Reworking a minibinder against a CENP-V/GFA domain-containing protein

The target, an Oceanospirillales protein or possibly one domain of it: MTLTCTCHCGNVEITLPQLPETAVSCNCSICRRLGTWWTKYEKADVSIVFNQQPSVGYIWGDRCIEFQHCPICACVTHYTGTSNYPSTQVAINVRLLSLSEQQNIHIRHFDGADSWTFLDE

The starting binder, 93 residues long: QRRLSALERMLRRALREYEERDEEGDDEFWLALLREIVAEYAFPPSGDFRRLRRLFRRELRRGGSPRAVLKALLRRALSDDPELLDVVDEVLQ

This is the structural model for those sequences.
């Protein structure tokens, strides 16, 4: 039932309650550079463990979201809301899952750069 | 269920606060509400808020009321969650 994935070096270890059915690929400025697929979970349902050292955050724009990466291998692993815009949820970069696990995920494309809508499916 | 009730309460509270305001056409009120809902219930990175402001203002220039524009943008953002869409449609009719 639960799934575990890590950044490339194993420092950031994430346990999910179940495989996500969908994930979002956003084309906005930051997401297209990160190359990430996002699925939101409740923070209470997810475990994030740092085996060597904590992830490092990056905040930009309106400063409502903080993107986290492993300082050792540079993998972007998750994002959370900032103190300005708190949320009970965390978004996980599901590209950290194995290739076989990724094949089961339906990727939805969101046009954050322009129309702010999900594109044709 | 808990998040559906939370969204409904947030929307109804905001509408009551708006009705108590003396100022007409305060875009910042509706933009703040939109940002709050999107941050909690929808899926955009922080960069989307700048784009979202642009979209909101563009739709107002096309003749939509702030309430109608908010509804349309929330329906875009929450489009794959029919239960949340039902709340939006009911409260912002």
């Amino acid at each position: 039932m639960t799934l575990t994935c890590t950044c490339h070096c194993g420092n950031v270890e994430i346990t999910l309650p179940q495989l996500p059915e969908t994930a979002v690929s956003c084309n906005c400025s930051i997401c297209r550079r990160l190359g990430t697929w996002w699925t939101k979970y409740e923070k209470a349902d997810v475990s994030i463990v740092f085996n060597q050292q904590p992830s490092v955050g990056y905040i930009w724009g309106d400063r409502c979201i903080e993107f986290q990466h492993c300082p050792i291998c540079a993998c972007v692993t998750h994002y959370t809301g900032t103190s300005n815009y708190p949320s009970t949820q965390v978004a996980i970069n599901v590209r950290l899952l194995s290739l076989s696990e990724q094949q089961n995920i339906h990727i939805r494309h969101f046009d954050g750069a322009d129309s702010w809508t999900f594109l044709d499916e | 269920q808990r998040r559906l009730s939370a969204l409904e309460r947030m929307l109804r509270r905001a509408l009551r606060e708006y009705e108590e305001r003396d100022e007409e056409g305060d875009d910042e009120f509706w933009l703040a509400l939109l940002r709050e809902i999107v941050a909690e219930y929808a899926f955009p990175p922080s960069g989307d808020f700048r784009r979202l402001r642009r979209l909101f203002r563009r739709e107002l220039r096309r003749g939509g009321s702030p309430r109608a524009v908010l509804k349309a943008l929330l329906r875009r953002a929450l489009s794959d969650d029919p239960e949340l869409l039902d709340v939006v449609d009911e409260v912002l009719q």

The target site was a mix of strands, loops and a little helix. It included aromatic residues such as Trp38, Tyr79, Phe110 and Trp116, charged ones such as Lys40 and Arg108, and loops around Asp62, Tyr85 and Asp114. Every structure and binding effect here is a computed prediction, not a measurement.

Each variant was built on the baseline, the best design up to then, and compared with it. The starting binder had no reliable placement on the target.

The first variant combined A42P in binder helix 2, G47A in the following loop and R76K in helix 4. Its predicted affinity was compromised. The binder still found no convincing pose, so contacts offered no explanation. Proline can disrupt a helix and losing glycine restricts a loop, but no single replacement could be blamed.

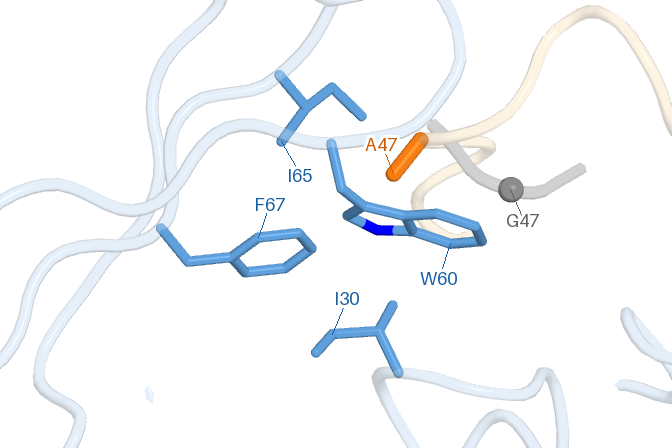
G47A near target Ile30, Trp60, Ile65 and Phe67, with the old side chain gray, the new one orange and target residues blue. Here and below, any dashes link polar atoms that lie close in one sampled model; only those that persist from model to model count as bonds in the text.

Next came A42E in helix 2, P44M in the loop and L52R in helix 3. What they did, basically, was reduce predicted binding. Two nonpolar positions became charged and the loop lost a rigid proline, but the placement stayed too uncertain to say which mattered.

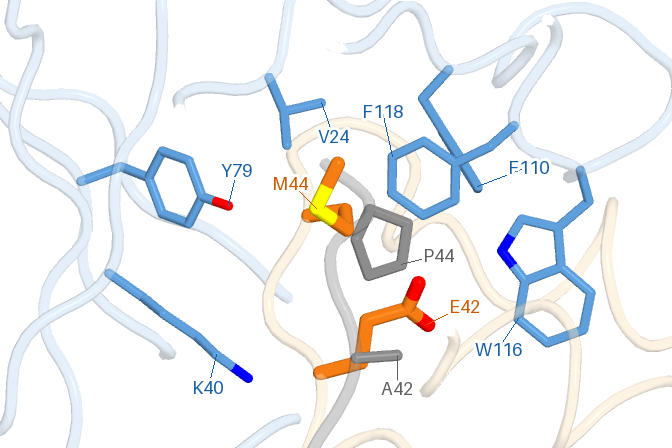
P44M and A42E with target Val24, Lys40, Tyr79, Phe110, Trp116 and Phe118.

The loop replacement S46I rendered the binder about as sticky as before in the prediction. Ile46 only grazed target Cys64 and Ile65, which apparently made too little use of its greasy side chain. The starting design remained the baseline.

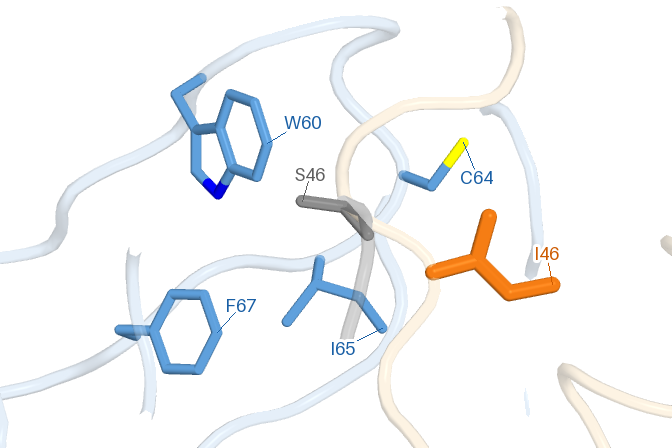
S46I with target Trp60, Cys64, Ile65 and Phe67.

All told, the A77E variant was predicted to bind more weakly. It put a longer, negatively charged side chain on helix 4, but neither version docked reliably, so the cause was unclear.

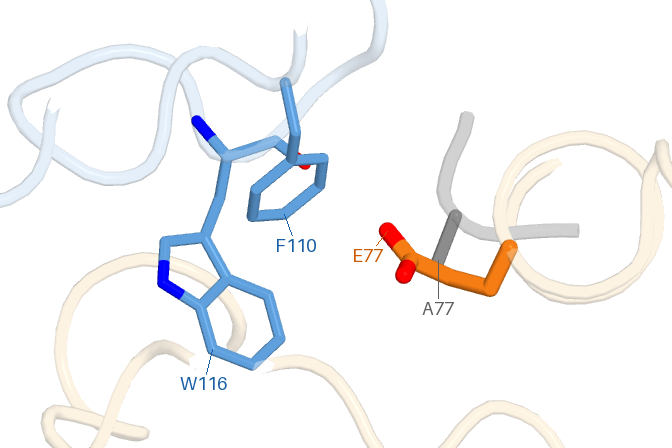
A77E with target Phe110 and Trp116.

The binder bearing P44L outperformed the baseline in the prediction and took its place. There was now a defined pose, with binder Leu44 nestled against target Phe110, Trp116 and Phe118 and its backbone hydrogen-bonded to Tyr85. Leucine plausibly suited that aromatic cluster by covering nonpolar surface, and removing proline may also have freed the loop to fit.

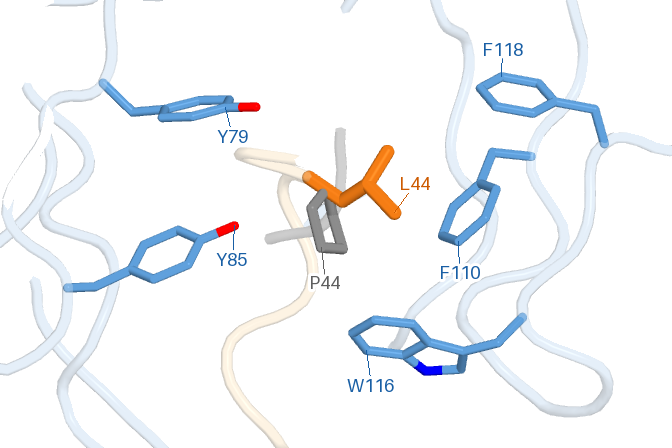
P44L with target Tyr79, Tyr85, Phe110, Trp116 and Phe118.

With F49N, further along the loop, predicted affinity was probably compromised. Binder Phe49 had rested on target Asp62 and Cys64. Asparagine kept the Asp62 contact, including a backbone hydrogen bond, but lost Cys64, while binder Pro45 came away from target Cys26 and Trp38. The ring may have helped seat the whole loop. Phenylalanine stayed.

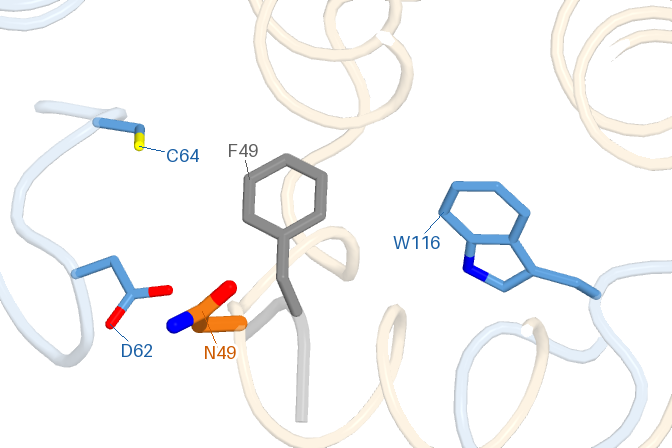
F49N with target Asp62, Cys64 and Trp116.

What D80W did was lower predicted binding. Binder Asp80, in the loop after helix 4, had formed a salt bridge with target Arg108. Tryptophan still lay against that arginine and reached Phe118 too, but the extra surface apparently could not pay for the lost charge pair.

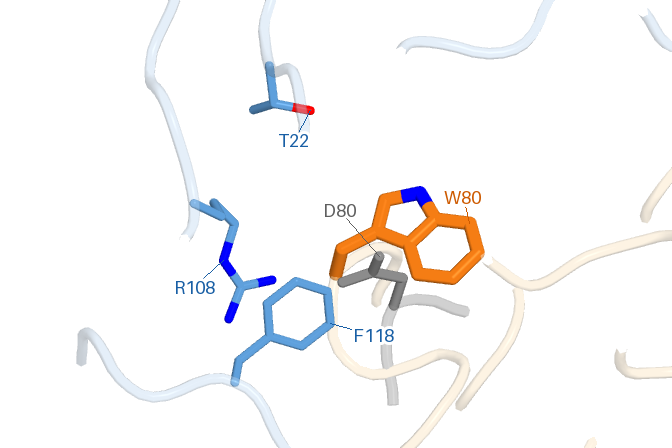
D80W with target Thr22, Arg108 and Phe118.

F43I made the modelled binder less sticky. Binder Phe43, at the start of the loop after helix 2, had sat among target Lys40, Ile65, Tyr79, Thr80, Gly81, Tyr85, Ser87, Gln89 and Val90, with a backbone hydrogen bond to Tyr79. Isoleucine met Val24 and Trp38 instead, in a shifted pose. New hydrogen bonds from binder Ala39 to target Lys40 and binder Glu40 to target Ser87 did not make up for it. The pocket seemed to need a flat ring, which a branched aliphatic group could not imitate.

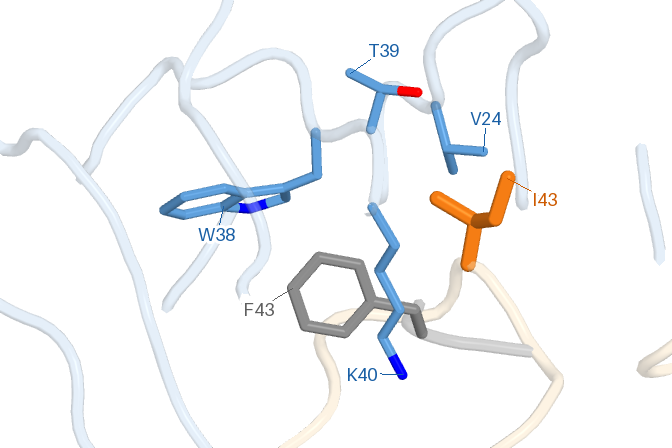
F43I with target Val24, Trp38, Thr39 and Lys40, the old binder overlaid on the new pose.

Overall, the A77S variant was expected to bind more strongly, and it became the baseline. Binder Ala77 had only brushed target Trp116, whereas serine hydrogen-bonded to it, although binder Val38 lost its contact with that tryptophan. A small hydroxyl probably supplied a polar partner with little added bulk. Glutamate had fared differently here, but it was larger, charged and tested before the binder had a settled pose.

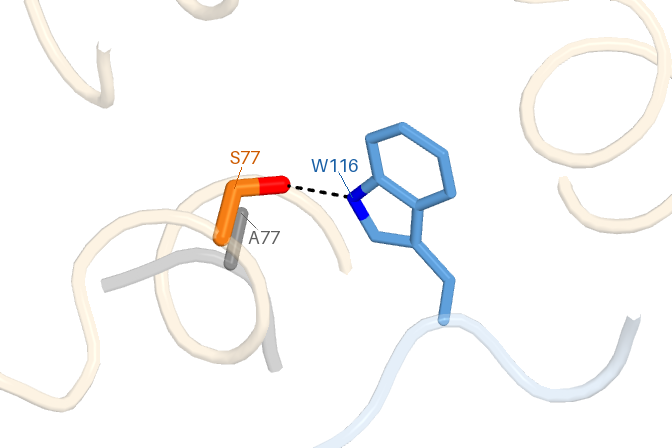
A77S with target Trp116.

The binder bearing E40Q and A42F in helix 2, plus L55M in helix 3, fell far below the baseline in the prediction. Binder residue 40 went from lying on target Tyr85 to skimming Pro86, and residue 42 kept its backbone hydrogen bond to target Lys40. Residue 55 kept Trp116 but lost Ser115. Binder Val38 regained Trp116, but Arg76 and Ser77 let go of it, and Asp48 left target Trp60. The losses were widespread and could not be pinned on one replacement.

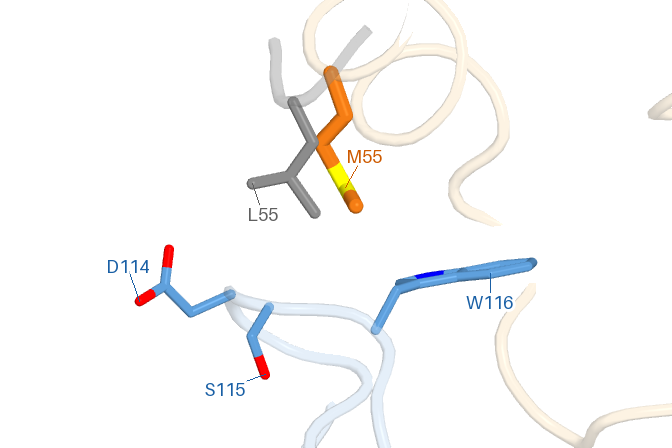
L55M with target Asp114, Ser115 and Trp116.

For L33F in helix 2, predicted affinity was compromised. Neither side chain had any lasting contact with the target, and the only change was added packing between binder Asp80 and target Arg108. That did not explain the drop, though a larger ring might have disturbed the binder's own fold.

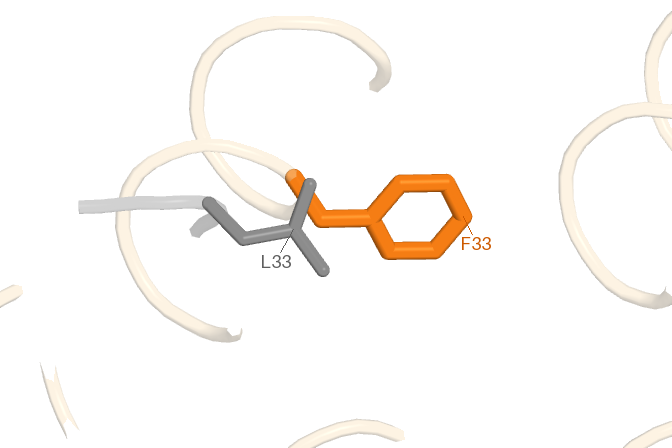
L33F, with no target residue near enough to be drawn.

What L52F in helix 3 did was cut predicted binding sharply. Binder Leu52 had leaned on target Trp116, and with phenylalanine the complex lost its reliable pose altogether. The larger, stiffer side chain may not have fitted.

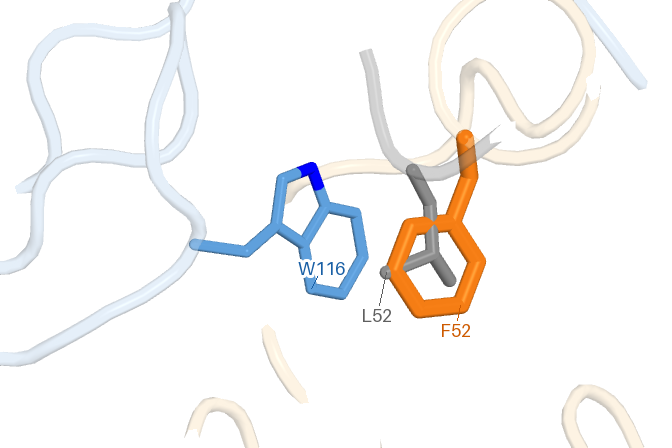
L52F with target Trp116.

F43Y left the binder far less sticky in the model. Tyrosine kept target Lys40 and Tyr79 but lost the rest of the pocket and the backbone hydrogen bond. Binder Phe49 also came off target Asp62 and Leu55 off Ser115, though binder Glu40 gained a hydrogen bond to Ser87. The pocket apparently had no good place for an added hydroxyl. Together with the isoleucine result, this suggested a need for phenylalanine's particular shape.

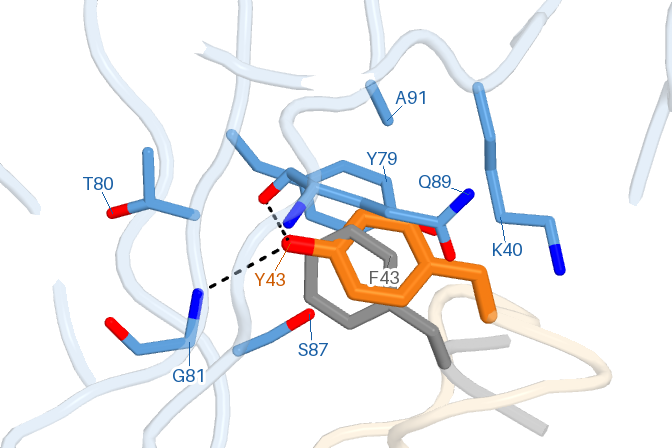
F43Y with target Lys40, Tyr79, Thr80, Gly81, Ser87, Gln89 and Ala91.

All told, the D48V variant was predicted to bind much more weakly. Binder Asp48 had lain against target Trp60, close to the like charge of Asp62, so removing its charge might have looked helpful. But valine ended up at Tyr85, and the backbone hydrogen bond between binder Gly47 and target Asp62 disappeared. Binder Phe49 lost Trp116 and Leu55 lost Ser115. Aspartate may have supported a loop shape that a beta-branched residue could not.

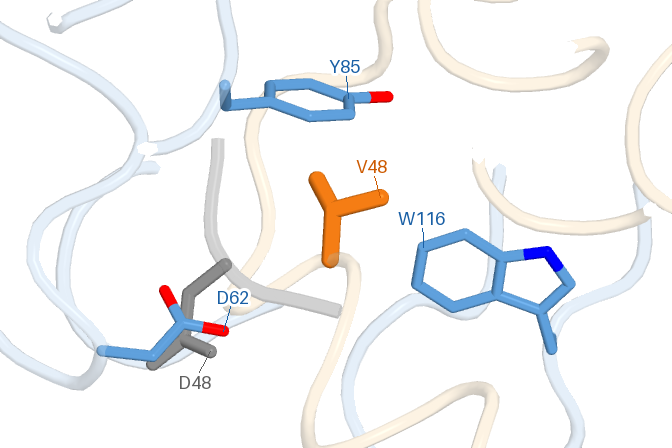
D48V with target Asp62, Tyr85 and Trp116, the old binder overlaid on the new pose.

The binder bearing R51A in helix 3 beat the baseline in the prediction and was carried forward. Binder Arg51 had touched target Ala113 and Asp114 and hydrogen-bonded to the Ala113 backbone, while alanine kept only the Ala113 packing. Binder Ser46 lost target Cys28 and Phe49 lost its packing on Asp62. In exchange, Val38 and Phe43 gained contact with target Tyr85, and Leu44 made a backbone hydrogen bond to it. Trimming the long side chain perhaps let the binder settle better overall.

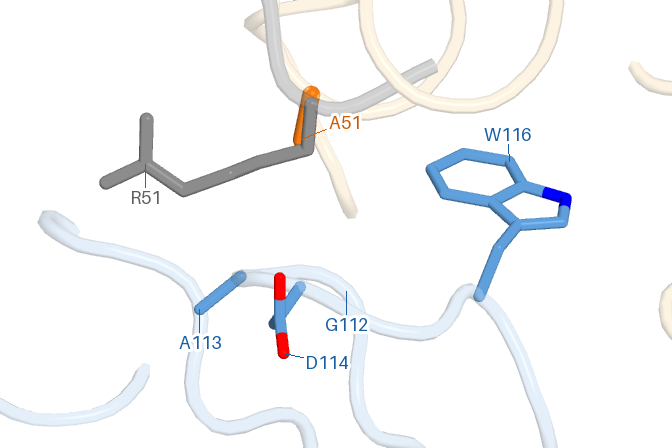
R51A with target Gly112, Ala113, Asp114 and Trp116.

With the loop replacements L44M, P45K and F49Y, predicted affinity was badly compromised. Binder Pro45 had occupied a largely nonpolar patch of target Val24, Cys26, Cys31, Trp38 and Tyr79. Met44 left the aromatic cluster and took over part of that patch, while Lys45 lay on Phe110 and made a backbone hydrogen bond to Tyr79. Tyr49 stayed by Cys64 and Trp116 but lost Tyr85, as did binder Val38 and Phe43. The loop seemed to have slipped out of register. Lysine was an unlikely fit for proline's patch, but it was not tested alone.

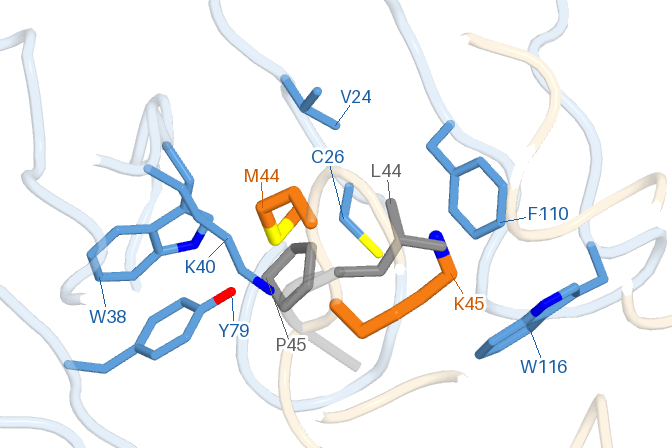
P45K and L44M with target Val24, Cys26, Trp38, Lys40, Tyr79, Phe110 and Trp116.

L52F was then tried on the baseline containing Ala51, and it greatly reduced predicted binding. This time binder Phe52 stayed against target Trp116, as leucine had. Binder Pro45 gained target Phe110 and Ser79 lost a hydrogen bond to Glu121, changes that hardly explained so large a drop. Both results were consistent with a position that had little room for a ring.

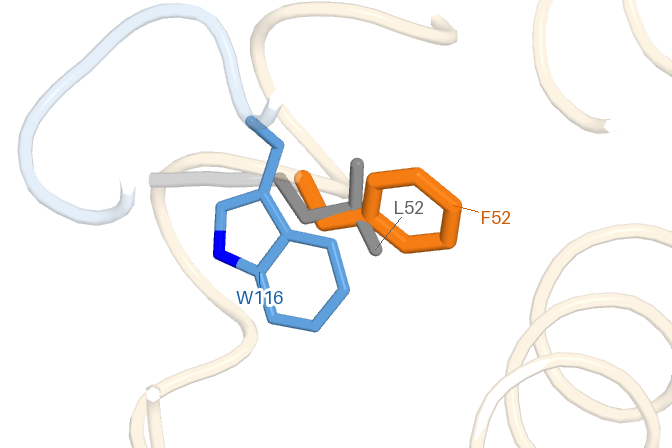
L52F with target Trp116.

Combining R2A in helix 1, R21G in a loop and L55V in helix 3 rendered the binder stickier in the prediction, and all three were kept. Binder positions 2 and 21 stayed clear of the target, and Val55 touched target Ser115 as leucine had. Binder Tyr41 gained a backbone hydrogen bond to target Gln89, Phe43 picked up Ile65 and Ser46 recovered Cys28, while Arg35, Val38 and Phe43 left Tyr85. This suggested a small reseating, for which no one replacement could be credited.

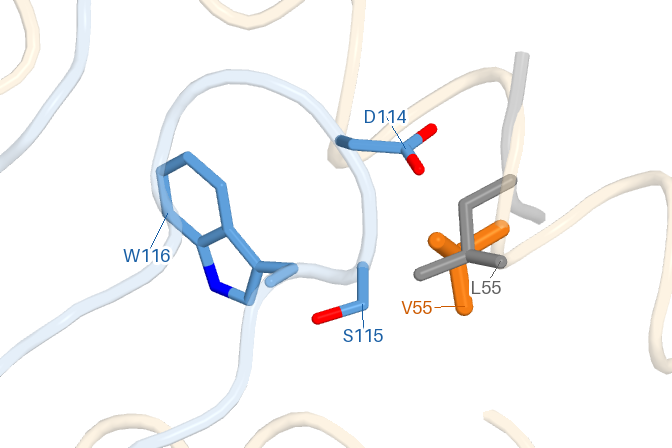
L55V with target Asp114, Ser115 and Trp116.

That variant was the best overall, carrying R2A, R21G, P44L, R51A, L55V and A77S. It had a confidently modelled interface and was predicted to bind far better than the starting design.

Its sequence: QARLSALERMLRRALREYEEGDEEGDDEFWLALLREIVAEYAFLPSGDFRALRRVFRRELRRGGSPRAVLKALLRRSLSDDPELLDVVDEVLQ

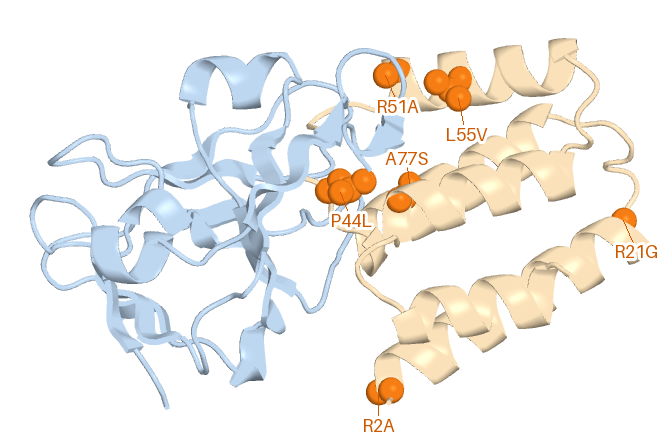
The final complex, with the target pale blue, the binder pale orange and side chains that differ from the start as orange spheres.

So what did this target want? The predictions favored a binder loop with a closely fitted nonpolar center: Phe43 in the pocket by target Tyr79 and Val90, Leu44 against Phe110, Trp116 and Phe118, and Pro45 by Val24 and Trp38. Binder Gly47 and Phe49 tied the loop to target Asp62 through backbone hydrogen bonds. Asp48 was worth keeping despite the nearby like charge, and probably so was the ring at 49.

Around the loop, the predictions favored modest side chains: alanine at binder position 51, leucine at 52 against target Trp116, and serine at 77 to hydrogen-bond to that tryptophan. Valine at 55 was at least tolerated. Charge pairs completed the modelled interface, with binder Asp80 meeting target Arg108, Arg54 meeting Asp114 and Arg3 meeting Glu42, though only the first was tested. The predictions argued against isoleucine or tyrosine at 43, valine at 48, phenylalanine at 33 or 52, and trading the salt bridge at 80 for aromatic bulk.